# Tuning a nanobody against the quinol monooxygenase YgiN

The target was a small bacterial protein from Eubacteriales, annotated as the quinol monooxygenase YgiN. Its binding site joined a helical surface, where hydrophobic side chains lay among charged ones, to a neighboring loop and strand.

Target sequence: MIKVVAHNFVRDGCLSEFLAVVKTLVEETNSLDPGCLSYAMYQDLSDPLRVTCIEEWASEETMNSHLKSAHFRKSVEDLLPYCAKPTEASLYKKLF

Starting nanobody: EVQLVESGGGLVQAGGSLRLSCVASGISIKRRELAWYRQPPGNERDWVATILLTLIMYADSVKGRFTVSRDNAKNTLYLQMNSLEPEDTATYYCWDNTTGIWGQGTLVTVSS

Folding the sequences together gives this model.
């Protein structure tokens, strides 16, 4: 089981457009990607332009299939104009 | 101690190619988000490319010309730069998201 924390940094004035794309991404990921245990977007309580995806995958293999999927790659490309900088993601294993 | 060391920069004519290397020590590059950035003279650092597992993303300005790859056995990240343009002149940096550490950079100069 792999936990992912992916921080997105939305460009000022682009939040509505960003959120529309990631809403579709979340829906498609939950419906199309086997091994997706949890996939949701969260907004930072202090900075509304920081939007973080917190994910759980059954295995590295299932996460790799998601990363190769057409729906994920299209969403990433569509999001780039709305981001001030690239997503920063980290992978974790659960300890407790 | 974690270090990232870039190499492979140099002077090249427009249309030419270079391959940059970023050798990591103290960390494994496997399963990490790593990136290439560049800083043109007198400007801010610009994102070039990111790799995480099988996902590779490129800035629009380099798509189709630059290719990122890695060799896990050598703990090395590569940037193959083809069809170089004068606007590609910059110091190129390797960056590790997990540690926040930057390499010292390697200078690429593209002459017209």
């Amino acid at each position: 089981m792999i936990k992912v924390v992916a921080h997105n940094f939305v460009r000022d004035g682009c939040l509505s457009e960003f959120l529309a794309v990631v809403k579709t991404l979340v829906e498609e990921t939950n419906s199309l990607d086997p091994g997706c245990l949890s996939y949701a977007m969260y907004q930072d309580l202090s900075d509304p332009l920081r939007v973080t995806c917190i994910e759980e995958w059954a295995s590295e293999e299932t996460m790799n299939s998601h990363l190769k999927s057409a729906h994920f790659r299209k969403s990433v490309e569509d999001l780039l104009p709305y981001c001030a900088k690239p997503t920063e993601a980290s992978l974790y294993k659960k300890l407790f | 101690e974690v270090q990232l060391v870039e190499s492979g920069g140099g002077l090249v004519q427009a249309g030419g190619s270079l391959r940059l290397s970023c050798v990591a020590s103290g960390i494994s590059i496997k399963r990490r988000e790593l990136a290439w950035y560049r800083q043109p003279p007198g400007n801010e650092r610009d994102w070039v490319a990111t790799i995480l597992l099988t996902l590779i993303m490129y800035a629009d300005s380099v798509k189709g010309r630059f290719t990122v790859s890695r060799d896990n056995a050598k703990n090395t990240l590569y940037l193959q730069m083809n069809s170089l343009e004068p606007e590609d002149t910059a110091t190129y940096y390797c960056w590790d998201n997990t540690t926040g550490i930057w390499g010292q950079g390697t200078l690429v100069t593209v002459s017209s």

All structures and binding effects described here were computed, and none has been tested experimentally. Nanobody residues are numbered sequentially, without an antibody numbering scheme.

At the start, the nanobody's CDR2 loop lay against target residues including Met63, Leu67, Phe72 and Leu91. CDR1 and CDR3 reached the target's Glu60, Glu88 and Ala89, and the framework added contacts of its own. Each mutant was made from the best design so far and compared with it.

## L52F/L53M

With L52F/L53M in CDR2, predicted affinity was higher. The binder's Leu52 had touched only the target's Leu91, whereas Phe52 also reached Leu67 and Ala89. Met53 kept Leu53's contacts with target Glu60, Met63, Leu67 and Leu91, losing Asn64. The aromatic ring may have covered the hydrophobic patch better, though neither substitution was tested alone. Both were kept.

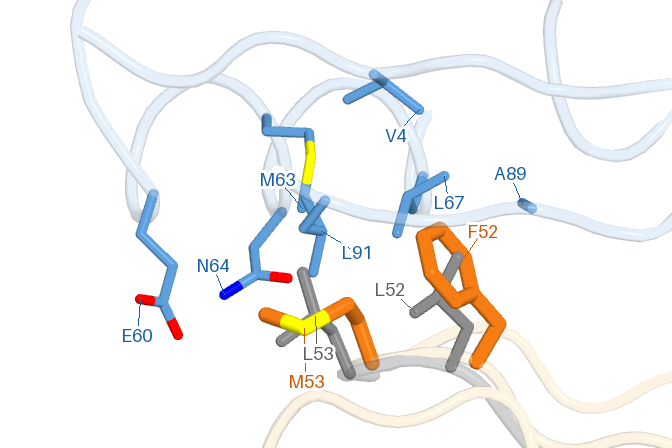
L52F/L53M near target Met63, Leu67, Ala89 and Leu91, with old side chains in gray, new ones in orange and target residues in blue. Here and below, any dashes link polar atoms that lie close in one sampled model; the description keeps to bonds found in a majority of the models.

## T50G/L55V

The CDR2 pair T50G/L55V ranked far lower, and the model could not place the nanobody reliably. The binder's Thr50 had only grazed target Pro86, while Leu55 had rested against Phe72 and Arg73. Valine's shorter reach or glycine's flexibility could have been responsible.

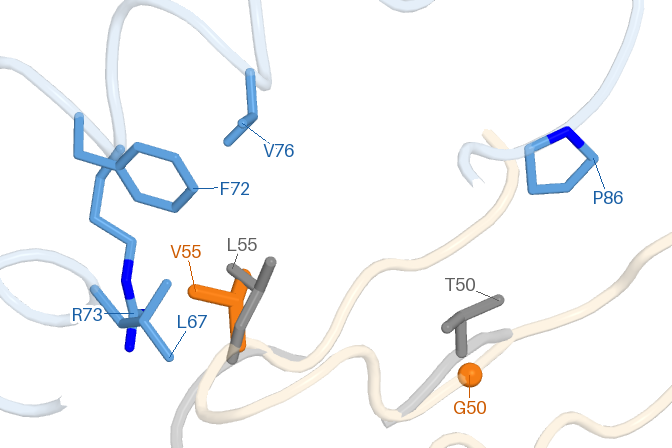
T50G/L55V laid onto the earlier design's pose, near target Phe72, Arg73 and Pro86.

## R31V

Predicted binding was much weaker with R31V in CDR1, and no dependable complex emerged. The binder's Arg31 had formed a salt bridge with target Glu60 and touched Leu91. Valine has neither the charge nor the length for that bridge, which probably explained the drop.

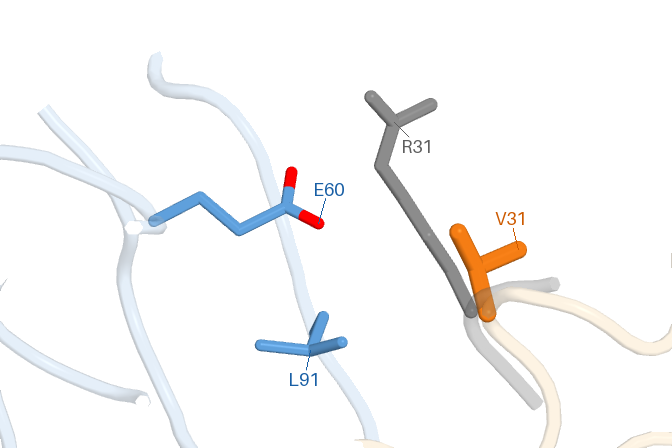
R31V laid onto the earlier design's pose, beside target Glu60 and Leu91.

## E33Q

E33Q, in CDR1, was computed to be favorable. Like Glu33, the binder's Gln33 lay against target Glu88 and hydrogen-bonded to the backbone of Ala89, but it added a bond to the backbone of Thr87. An amide can donate hydrogen bonds as well as accept them, and removing a negative charge beside Glu88 may also have helped. Gln33 was carried forward.

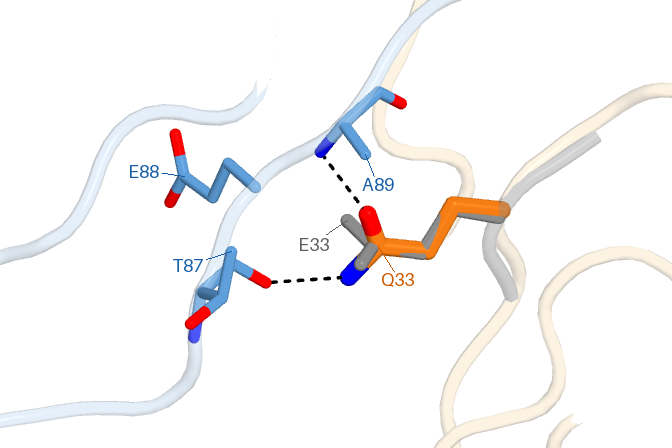
E33Q beside target Thr87, Glu88 and Ala89.

## M53G

M53G came out far behind in the prediction, with the binding pose uncertain. The binder's Met53 had spanned target Glu60, Met63, Leu67 and Leu91. Glycine likely left that space empty and may have loosened CDR2.

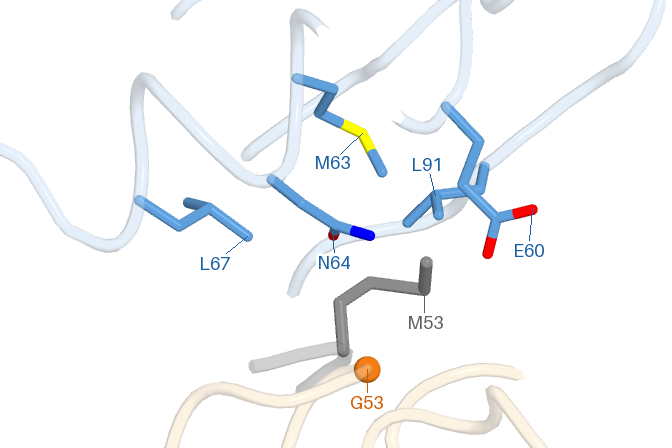
M53G among target Glu60, Met63, Leu67 and Leu91.

## R31S/M53Q

For R31S/M53Q, predicted affinity was much lower, and the model settled on no trustworthy arrangement. Serine removed the binder's charged partner for target Glu60, while glutamine brought a polar amide to the patch around Met63, Leu67 and Leu91. Either could have been costly.

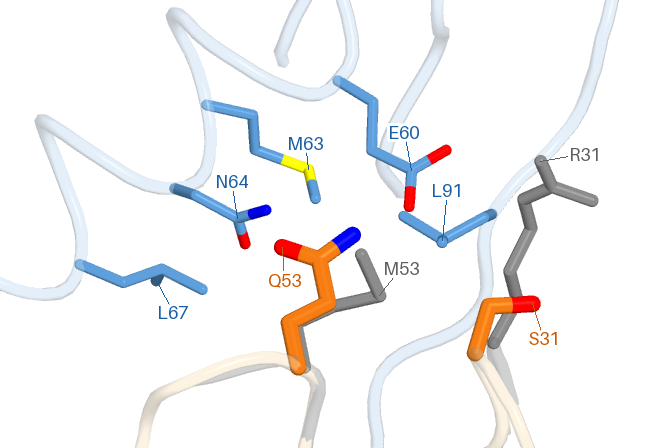
R31S/M53Q laid onto the earlier design's pose, near target Glu60, Met63, Leu67 and Leu91.

## R31N/T54W

R31N/T54W was computed to be strongly unfavorable and gave no reliable pose. Asparagine could not preserve the salt bridge to target Glu60. In CDR2, tryptophan may have crowded the spot where the binder's small Thr54 had met target Asn64 and Lys68 and made a backbone hydrogen bond to Arg73. The two effects could not be separated.

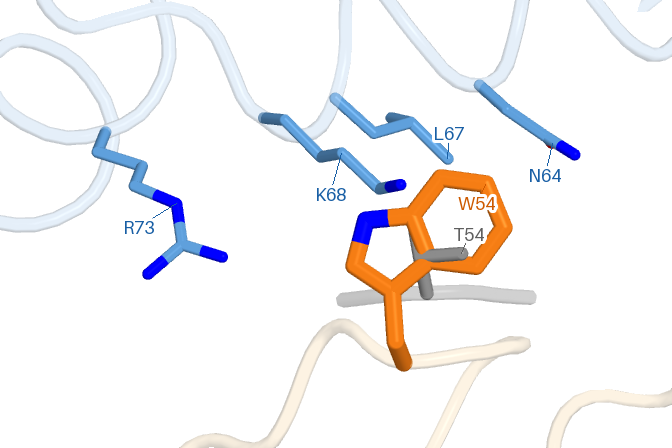
T54W near target Asn64, Leu67, Lys68 and Arg73.

## L55F/N97G

The L55F/N97G mutant ranked much lower. The binder's Phe55 kept leucine's contacts with target Leu67 and Phe72 and added Val76, while Phe52 gained Met63. In CDR3, however, Gly97 lost Asn97's contact with target Glu88 and its hydrogen bond to the Ala89 backbone.

Other binder–target links disappeared too: Arg31 with Leu91, the Thr54 backbone bond to Arg73, and the framework Lys63 salt bridge to Glu77. Such scattered losses suggested that the nanobody had shifted, through either substitution or both.

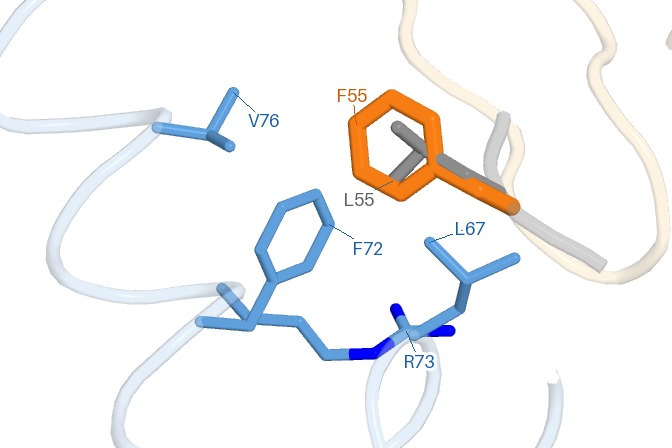
L55F near target Leu67, Phe72 and Val76.

## M53R/L55W

Predicted binding was far weaker for M53R/L55W, whose placement on the target was unresolved. The binder's Arg53 brought a charge to a mostly hydrophobic patch, albeit one bordered by target Glu60. Trp55 may also have been too bulky for leucine's place beside target Leu67 and Phe72.

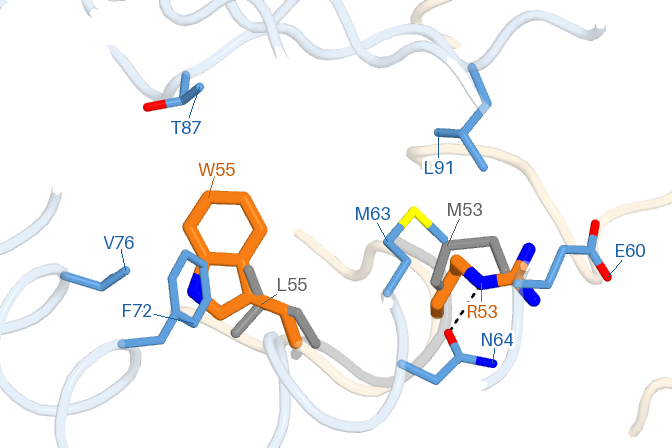
M53R/L55W near target Glu60, Met63, Phe72 and Leu91.

## T54G

T54G came out behind in the prediction. The binder's Gly54 retained the backbone hydrogen bond to target Arg73 but lost threonine's contacts with Asn64 and Lys68. The side chain therefore seemed to contribute useful packing.

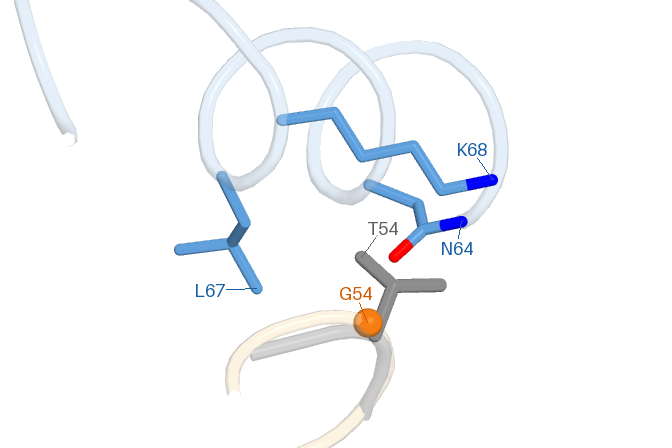
T54G beside target Asn64, Leu67 and Lys68.

## T54S/W95Y

With T54S/W95Y, predicted affinity was lower. The binder's Ser54 stayed against target Lys68 and hydrogen-bonded to Asn64, but lost the bond to Arg73; Met53 also picked up Asn64. In CDR3, Tyr95 failed to maintain the contact that the larger Trp95 had made with target Glu88. The new hydrogen bonding apparently did not offset these losses.

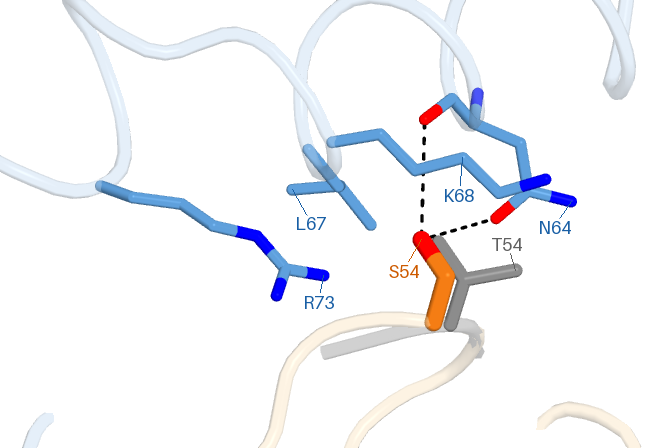
T54S near target Asn64, Lys68 and Arg73.

## F52Y/T54S

F52Y/T54S also ranked lower. The binder's Tyr52 kept phenylalanine's contacts and added target Met63. Ser54 hydrogen-bonded to both Asn64 and Arg73 and still touched Lys68, while Arg31 lost target Leu91. These contacts did not clearly explain the result, though a hydroxyl in the hydrophobic patch or the loss of threonine's methyl group might have mattered.

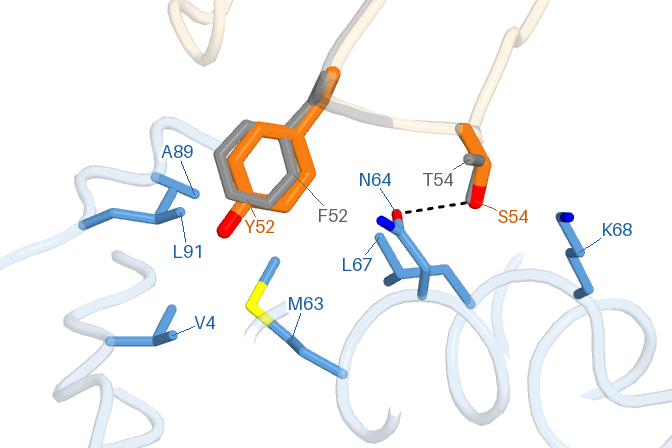
F52Y/T54S near target Met63, Asn64, Leu67, Lys68 and Leu91.

## R31L/Q33I

The CDR1 pair R31L/Q33I fell far behind in the prediction, leaving no credible docked structure. These hydrophobic side chains could supply neither Arg31's salt bridge to target Glu60 nor Gln33's hydrogen bonds to the Thr87 and Ala89 backbone. Losing both polar anchors was a plausible cause.

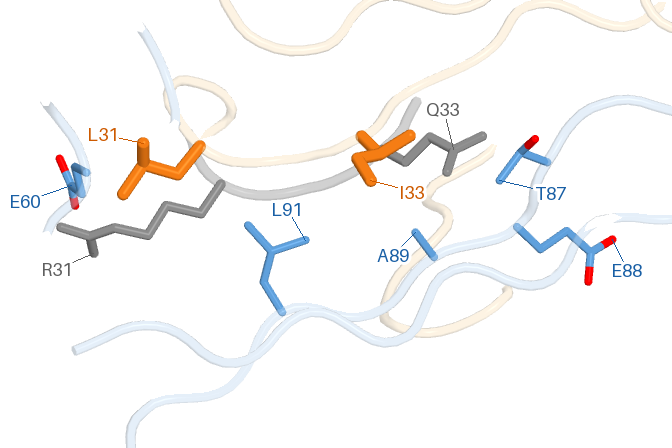
R31L/Q33I near target Glu60, Thr87, Glu88 and Ala89.

## K30Y

K30Y, in CDR1, made predicted binding stronger. The binder's Lys30 had made no lasting contact, whereas Tyr30 hydrogen-bonded to target Glu60. Arg31 stopped packing against that glutamate but kept its salt bridge. The rigid ring probably held a hydrogen-bond donor in place better than flexible lysine had. Tyr30 was kept.

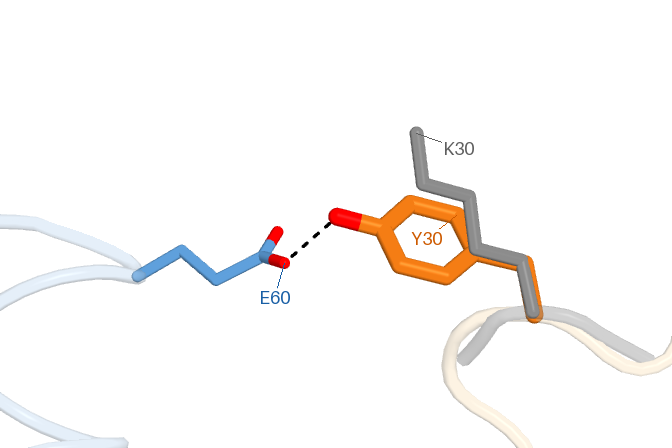
K30Y beside target Glu60.

## T54V/I56A

The CDR2 substitutions T54V/I56A were computed to be favorable. The binder's Val54 preserved threonine's contacts with target Asn64 and Lys68 and the backbone bond to Arg73, and it added Leu67. Valine is shaped like threonine with a methyl replacing the hydroxyl, which plausibly suited that leucine. Binder position 56 had no stable target contact before or after, but an indirect effect could not be excluded. Both substitutions were carried forward.

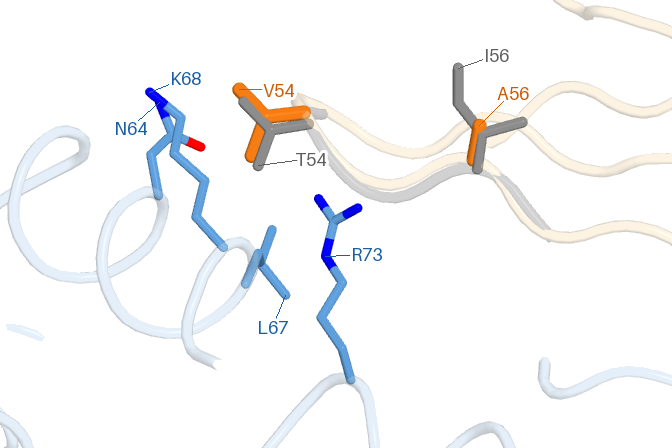
T54V/I56A with target Asn64, Leu67, Lys68 and Arg73.

## L55E

Predicted affinity was far lower with L55E. The binder's Glu55 still met target Phe72, as leucine had, and also touched Leu67. Meanwhile, binder Phe52 lost target Leu67 and binder Met57 lost target Leu80. A carboxylate against hydrophobic side chains likely paid a desolvation penalty and disturbed nearby packing.

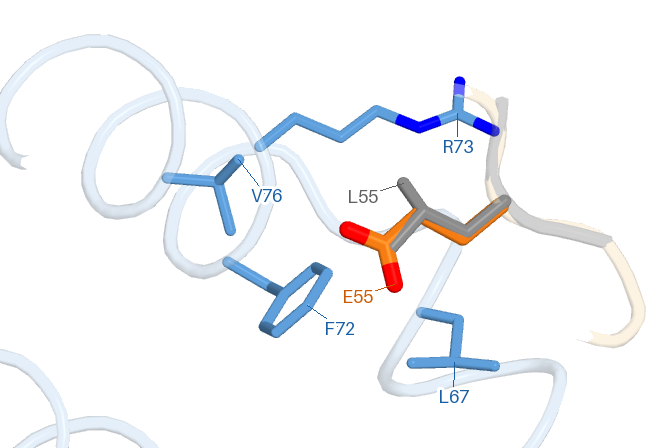
L55E near target Leu67, Phe72, Arg73 and Val76.

## What the target wants from a binder

The best design overall carried K30Y/E33Q/L52F/L53M/T54V/I56A. It ranked far higher than the starting nanobody, and its interface was modeled with confidence.

Final nanobody: EVQLVESGGGLVQAGGSLRLSCVASGISIYRRQLAWYRQPPGNERDWVATIFMVLAMYADSVKGRFTVSRDNAKNTLYLQMNSLEPEDTATYYCWDNTTGIWGQGTLVTVSS

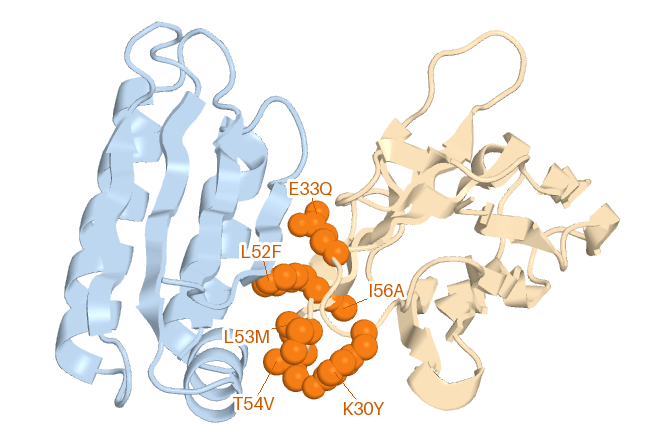
The final complex, with the target in pale blue, the binder in pale orange and side chains that differ from the start as orange spheres.

The predictions favored a hydrophobic CDR2. Binder Phe52 and Met53 together covered target Met63, Leu67, Ala89 and Leu91, compact Val54 sat beside Asn64 and Lys68, and Leu55 met Phe72. Glycine at 53 or 54 and glutamate at 55 were each unfavorable alone. Polar or charged residues at 53, serine at 54 and bulky aromatics at 54 or 55 appeared only in unfavorable pairs, so the case against them was less direct.

Around that core, the predictions favored well-placed polar groups: binder Arg31 and Tyr30 for target Glu60, and neutral Gln33 for the Thr87 and Ala89 backbone. Every mutant lacking Arg31 ranked far lower. Binder Trp95 and Asn97, both against target Glu88, also looked worth keeping, although each was changed only in a pair. Binder Trp47, Met57 and Lys63 completed the interface at target Val76, Glu77, Leu80 and Pro86, but were never varied.